The DUF167 domain-containing protein from Hyphomicrobiales poses a mixed chemical problem. Its binding site spans strands, helices and loops, with greasy leucines and a tryptophan lying among charged residues. A binder has to cover the nonpolar surface without stranding charges away from water.

Target sequence: MAGLVLSVRLTPKAAQDRLDCASLEEGGAWRLKARVRAVPEDGKANAALVRLIAEELGVPKSAVGLDAGSRSREKRVRIETTPDRLEHALERLRRLSSAEEREPMRRR

Starting design, an 85-residue helical minibinder: GAFDRVKEFLREGIRNGNEAALNVYLNILFFEQKERRLGPGSPAFRRFKRRFYRRMLRYVRRNLRDDPPLRRYLRRFYRRQLRRL

A model of the two together, with the target as the first chain:
């Protein structure tokens, strides 16, 4: 099994479910931002985040978990999966983090 | 490939949430995509490699201070690649 931990800023009650990557700024950190339609109450936004990450990275939902701090909007997302699926997930992350590889009309 | 061992070394950091290690890994994937697009022997790719290795050396120096073994390994690796151009 192979692992990946992502730091994700979650925005609940958004207009759409979307995963975006903020570009690295000079001296700044790479940052993943998730918007979900779901409300924050009763774990609904957390569940929507898990589904969104699994879908966008091509891994089963069962491979995706939330670490400590599940009540805050700064989420630590843990992925445990096969090496092949992890490589695929990392390639999808690469595409999100590269402006040259993203479609220009998907900014919003 | 040339980066297989480097990628293995980075996976521990990625498993533990080291965002700088993840960023280095994603840049390697971008490098490999550029190699396929431009051709490994092309002048355009050779110019890309020089710029890429220099940028990665700066990034590693600035962003991995809290992981000295990884920082030393990556600095040594990218310096070697740059010398071999």
């Amino acid at each position: 099994m192979a692992g990946l931990v992502l730091s994700v800023r979650l925005t609940p009650k958004a207009a759409q479910d979307r995963l975006d990557c903020a570009s690295l700024e000079e001296g700044g950190a790479w940052r993943l931002k998730a918007r979900v339609r779901a409300v924050p109450e009763d774990g609904k936004a957390n569940a929507a985040l898990v589904r969104l990450i699994a879908e966008e990275l091509g891994v089963p939902k069962s491979a995706v978990g939330l670490d400590a701090g599940s009540r805050s909007r700064e989420k630590r997302v843990r992925i445990e999966t096969t090496p092949d699926r992890l490589e695929h997930a990392l390639e999808r992350l690469r595409r999100l983090s590269s402006a040259e590889e993203r479609e220009p009309m998907r900014r919003r | 490939g040339a980066f297989d061992r480097v990628k293995e070394f980075l996976r521990e950091g990625i498993r533990n949430g080291n965002e700088a290690a993840l960023n280095v890994y994603l840049n390697i994937l971008f490098f490999e995509q550029k190699e396929r697009r431009l051709g490994p022997g092309s002048p355009a790719f050779r110019r890309f490699k020089r710029r890429f290795y220099r940028r990665m050396l700066r990034y590693v120096r600035r962003n991995l201070r809290d992981d000295p073994p990884l920082r030393r390994y990556l600095r040594r690796f990218y310096r070697r690649q740059l010398r071999r151009l």

All structures here were modeled, so every effect on binding is a prediction rather than a measurement. Each round changed the binder and compared it with the parent, the best design up to that point.

## Round 1: Positions 15, 19 and 30

The first changes were R15E, E19S and F30T. In helix 1, R15 lay against target G3 and formed a salt bridge with target E80. In helix 2, E19 hydrogen-bonded to target S7, and F30 grazed target R94.

The result was a predicted gain, and this design became the parent. E15 still met G3, while S19 and T30 made only light contact. Binder N23 and L26 newly packed against target W30 and L24, respectively. Smaller side chains may have let helix 2 settle closer, outweighing the lost polar bonds.

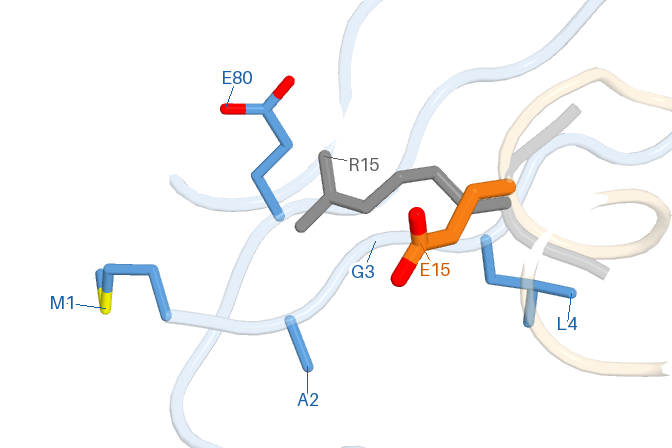
R15E near target G3 and E80, with the old side chain gray, the new one orange and target residues blue. In every panel, a dashed line is a polar contact in that particular model; the text goes by what most predictions agree on, which may be fewer bonds.

## Round 2: Positions 26, 55 and 59

Next came L26E, R55N and Y59N. L26 nestled among target L24, W30, L90, L93 and R94. From helix 3, R55 hydrogen-bonded to the backbone of target L24, and Y59 brushed target G28 and W30.

A large predicted loss followed, with no reliable binding pose. Burying glutamate among leucines is a likely cause, since a charge pays heavily to shed its water.

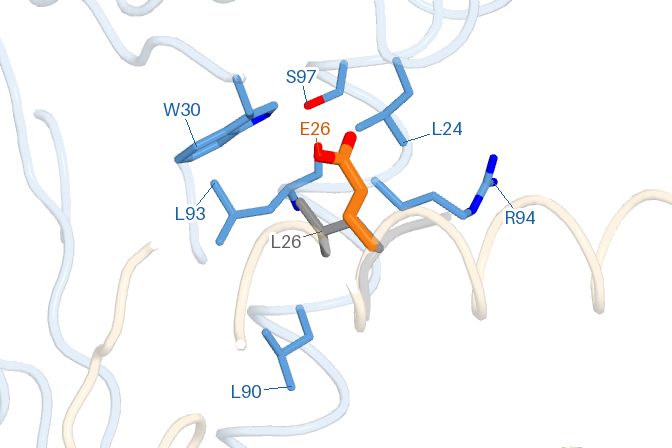
L26E overlaid on the parent's pose, amid target L24, W30, L90 and L93.

## Round 3: Positions 19, 22 and 30

S19Y, L22V and T30N all lay in helix 2. L22 packed against target L4 and W30, while S19 skimmed target S7 and T30 skimmed target L24 and R94.

Together they were predicted to diminish binding. Y19 now rested on target S7 and W30, and N30 hydrogen-bonded to target R94, but V22 no longer reached target L4. The added contacts may not have repaid that missing hydrophobic packing.

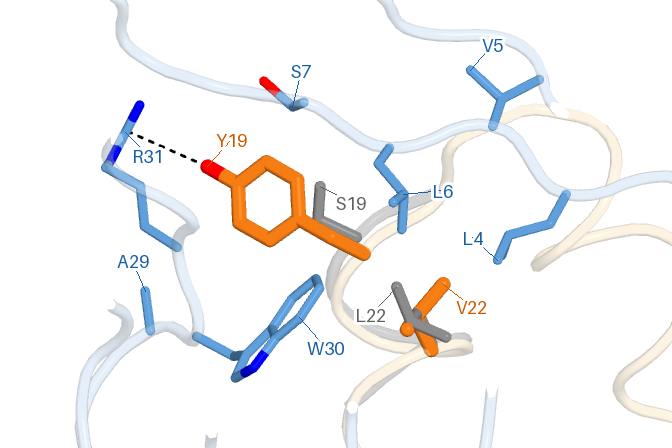
L22V and S19Y beside target L4, S7 and W30.

## Round 4: Positions 26, 29 and 59

This round combined L26F, L29M and Y59F. L26 occupied its leucine-rich hollow, L29 leaned on target L90 and R94, and Y59 lightly touched target G28 and W30.

The predicted loss was large, and the binder could not be placed with confidence. All the replacements were nonpolar, which suggests that shape matters too: a rigid ring may not fit where leucine did.

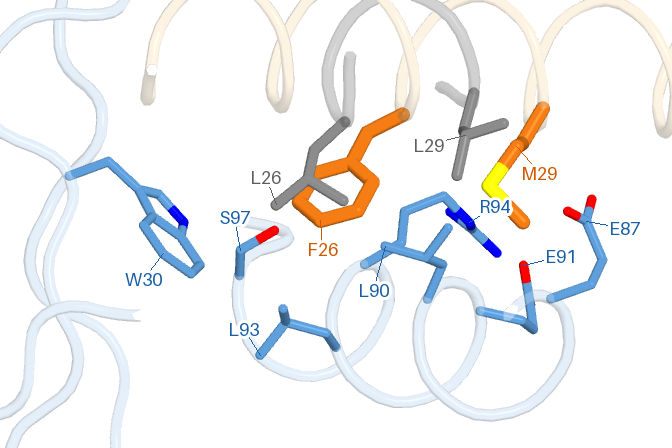
L26F and L29M near target W30, L90, L93 and R94.

## Round 5: Positions 15 and 25

E15L was paired with Y25H. E15 contacted target G3, while Y25, in helix 2, hydrogen-bonded to target E87 and covered target L90.

The pair was predicted to diminish binding sharply. The binder shifted, with L15 reaching target L86 and H25 holding no lasting contact. New backbone bonds formed, but binder I14 lost its bond to target V5, and binder L22 and L26 slipped off target W30 and L24. The smaller, more polar histidine may have anchored helix 2 poorly.

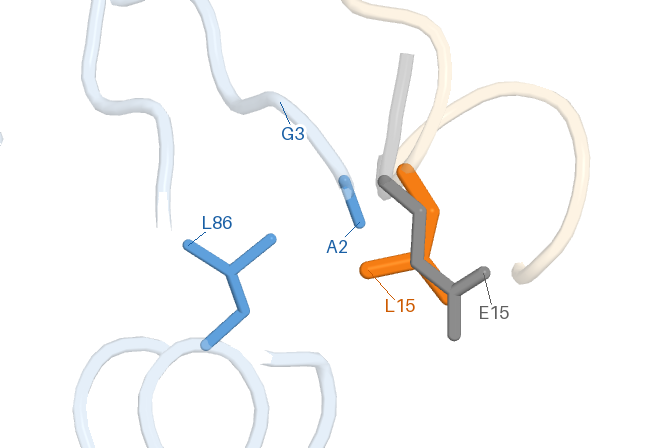
E15L near target G3 and L86, with the old binder overlaid on the new pose.

## Round 6: Positions 17, 22 and 27

The changes were G17M, L22Y and N27M. Loop residue G17 skirted target V5, S7 and R76, L22 bridged target L4 and W30, and N27 grazed target L24.

No credible pose emerged, and the predicted loss was large. Tyrosine may have crowded leucine's space, or the loop may have needed glycine's flexibility.

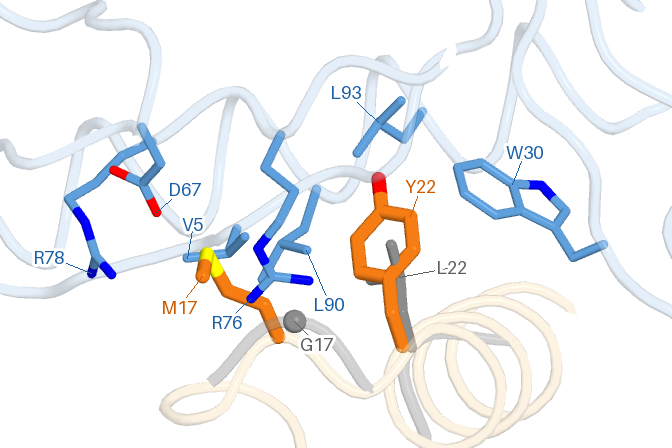
L22Y and G17M overlaid on the parent's pose, near target V5, W30 and R76.

## Round 7: Positions 11, 22 and 26

R11V, L22Q and L26Y were made together. R11, in helix 1, formed a salt bridge with target E87, while both leucines sat against the nonpolar patch around target W30.

These changes were predicted to diminish binding greatly, leaving the pose uncertain. A polar amide and a bulky phenol probably suited that patch badly, although removing the salt bridge could also have contributed.

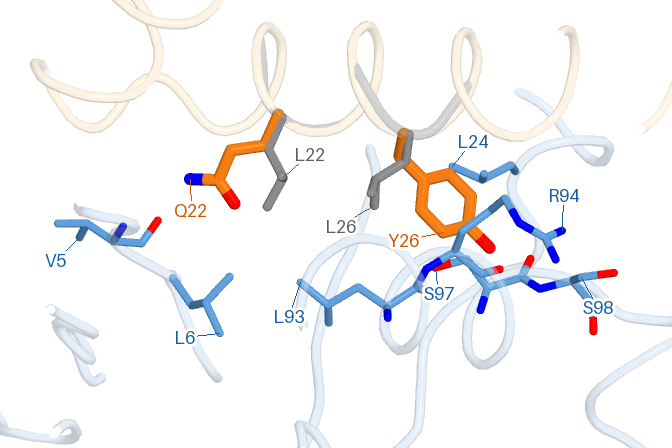
L26Y and L22Q overlaid on the parent's pose, near target L6, L24 and L93.

## Round 8: Positions 14 and 22

I14F accompanied L22E. Both original residues packed against target L4, and the backbone of I14 hydrogen-bonded to that of target V5.

The outcome was a large predicted loss without a dependable pose. Glutamate would bring charge onto a greasy surface, while phenylalanine might push the paired backbones apart.

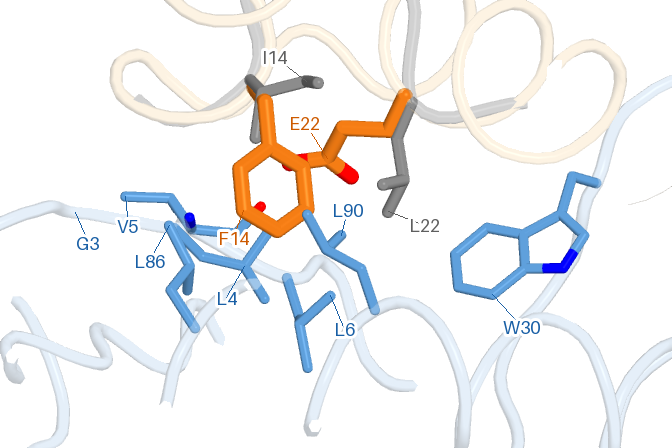
L22E and I14F overlaid on the parent's pose, near target L4, V5 and W30.

## Round 9: Positions 16, 22 and 25

This variant carried N16S, L22K and Y25E. N16 lightly met target V5 and R76, L22 lay on target L4 and W30, and Y25 engaged target E87 and L90.

Predicted binding fell steeply, and no pose was convincing. Lysine at 22 would probably face the same burial cost as glutamate, and E25 might repel target E87.

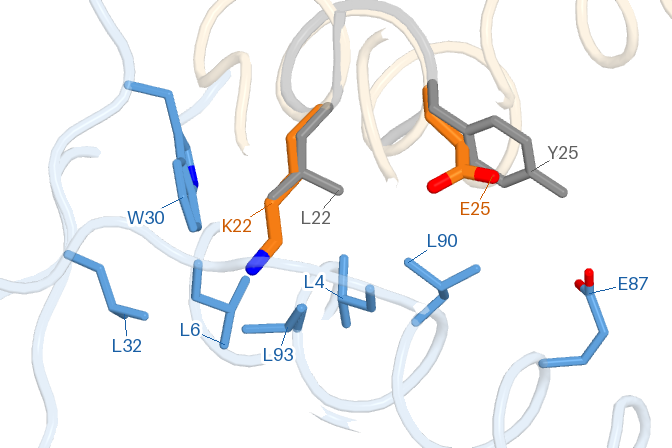
L22K and Y25E overlaid on the parent's pose, near target L4, W30, E87 and L90.

## Round 10: Positions 17, 23 and 25

Here the changes were G17Y, N23Q and Y25F. G17 passed close to target V5, S7 and R76, N23 rested on target W30, and Y25 offered a hydrogen bond to target E87 and a ring to target L90.

A large predicted loss came with an unresolved pose. As in round 6, a big residue replaced the loop glycine, so crowding there is plausible but unproven.

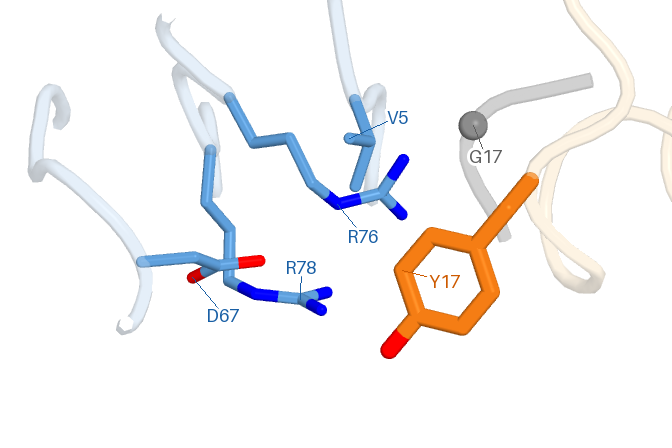
G17Y overlaid on the parent's pose, near target V5, R76 and R78.

## Round 11: Positions 25 and 59

Y25W was combined with Y59F. Y25 contacted target E87 and L90, while Y59 brushed target G28 and W30.

The pair was predicted to boost binding, and this design became the parent. W25 kept the packing on target L90 without the hydrogen bond to E87, and F59 only grazed target G28. The broader indole ring may cover the leucine better, though neither change was tested alone.

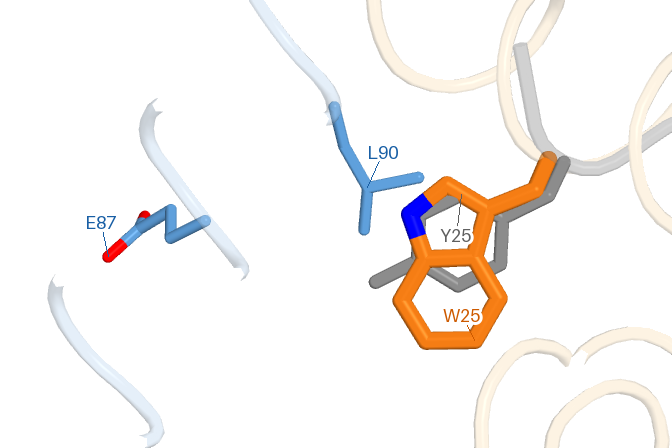
Y25W beside target E87 and L90.

## Round 12: Positions 22 and 25

L22K was tried with W25M. L22 spanned target L4 and W30, and W25 covered target L90.

The model gave a large predicted loss and no trustworthy pose. Charge at 22 was again a suspect, and flexible methionine may have been a poor substitute for a flat ring.

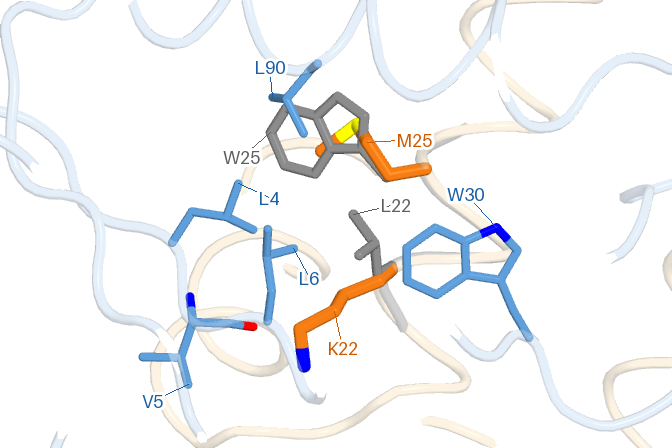
L22K and W25M overlaid on the parent's pose, near target L4, W30 and L90.

## Round 13: Positions 19 and 22

S19T joined L22K. S19 only skimmed target S7 and W30, whereas L22 pressed against target L4 and W30.

This combination was predicted to diminish binding severely, with no clear placement of the binder. Because S19T added just a methyl group at a light contact, lysine was the likelier cause.

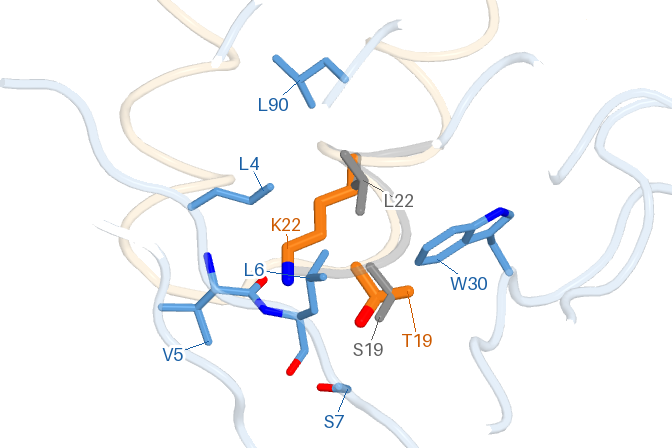
L22K and S19T overlaid on the parent's pose, near target L4, S7 and W30.

## Round 14: Positions 14, 22 and 27

The changes were I14V, L22F and N27D. I14 and L22 shared target L4, and N27 now packed against target L24.

The predicted loss was large, and the pose became unreliable. Trimming one nonpolar residue while enlarging another may have spoiled the fit, and aspartate would put charge beside a leucine.

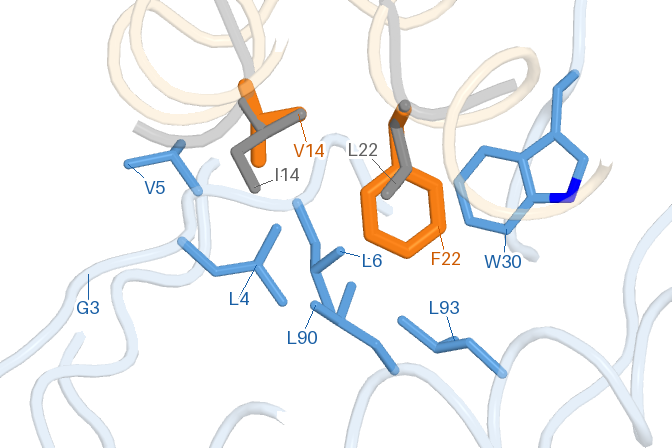
L22F and I14V overlaid on the parent's pose, near target L4, V5 and W30.

## Round 15: Positions 14, 15 and 16

I14V, E15D and N16Y altered consecutive residues of helix 1. I14 held target L4 and V5, E15 lay on target G3, and the backbone of N16 hydrogen-bonded to target R76.

A large predicted loss resulted. Both hydrogen bonds survived, but V14 no longer packed on target L4, and D15 only grazed target G3 and nearby residues. Backbone bonding apparently could not compensate for shorter side chains.

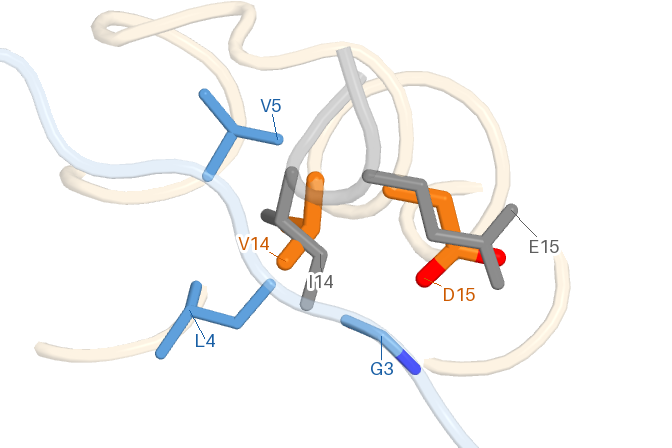
I14V and E15D beside target G3, L4 and V5.

## Round 16: Positions 15, 22 and 41

This round brought E15R, L22A and G41D. E15 met target G3, L22 packed on target L4 and W30, and loop residue G41 had no persistent contact.

The changes were predicted to diminish binding greatly. The binder moved, leaving R15 and A22 with glancing contacts and D41 with nothing steady. Despite new contacts elsewhere, the backbone bond to target V5 vanished, as did binder L26's packing on target L24. Alanine was probably too small to hold helix 2 in place.

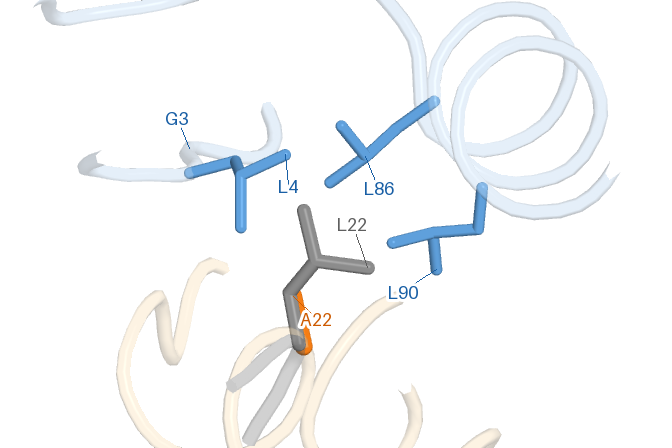
L22A near target L4, L86 and L90, with the old binder overlaid on the new pose.

## What this target wants

The best design came from round 11 and carried R15E, E19S, Y25W, F30T and Y59F. It showed a large predicted gain over the start, with a confidently modeled interface.

Final sequence: GAFDRVKEFLREGIENGNSAALNVWLNILTFEQKERRLGPGSPAFRRFKRRFYRRMLRFVRRNLRDDPPLRRYLRRFYRRQLRRL

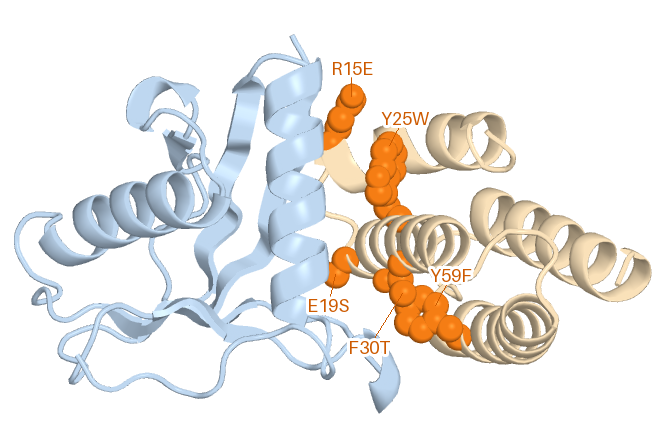
The final complex, with the target pale blue, the binder pale orange and side chains that differ from the start as orange spheres.

The predictions favor a closely fitted nonpolar core. Binder I14 and L22 cover target L4, L22 and L26 meet target W30, and W25, L26 and L29 gather around target L90. Branched aliphatic residues suit 14, 22, 26 and 29, and a large aromatic ring suits 25. Around that core, the modeled interface keeps backbone hydrogen bonds from I14 and N16 to target V5 and R76, asparagines at 23 and 27, and a salt bridge from K34 to target E100. Glutamate at 15 and small polar residues at 19 and 30 were favored as a group.

The predictions argue against charge or aromatic bulk at 22 and 26, shorter side chains at 14 and 22, and large residues at 17, although changes always came in combination. Overall, they favor preserving the nonpolar packing over adding polar bonds at its edge.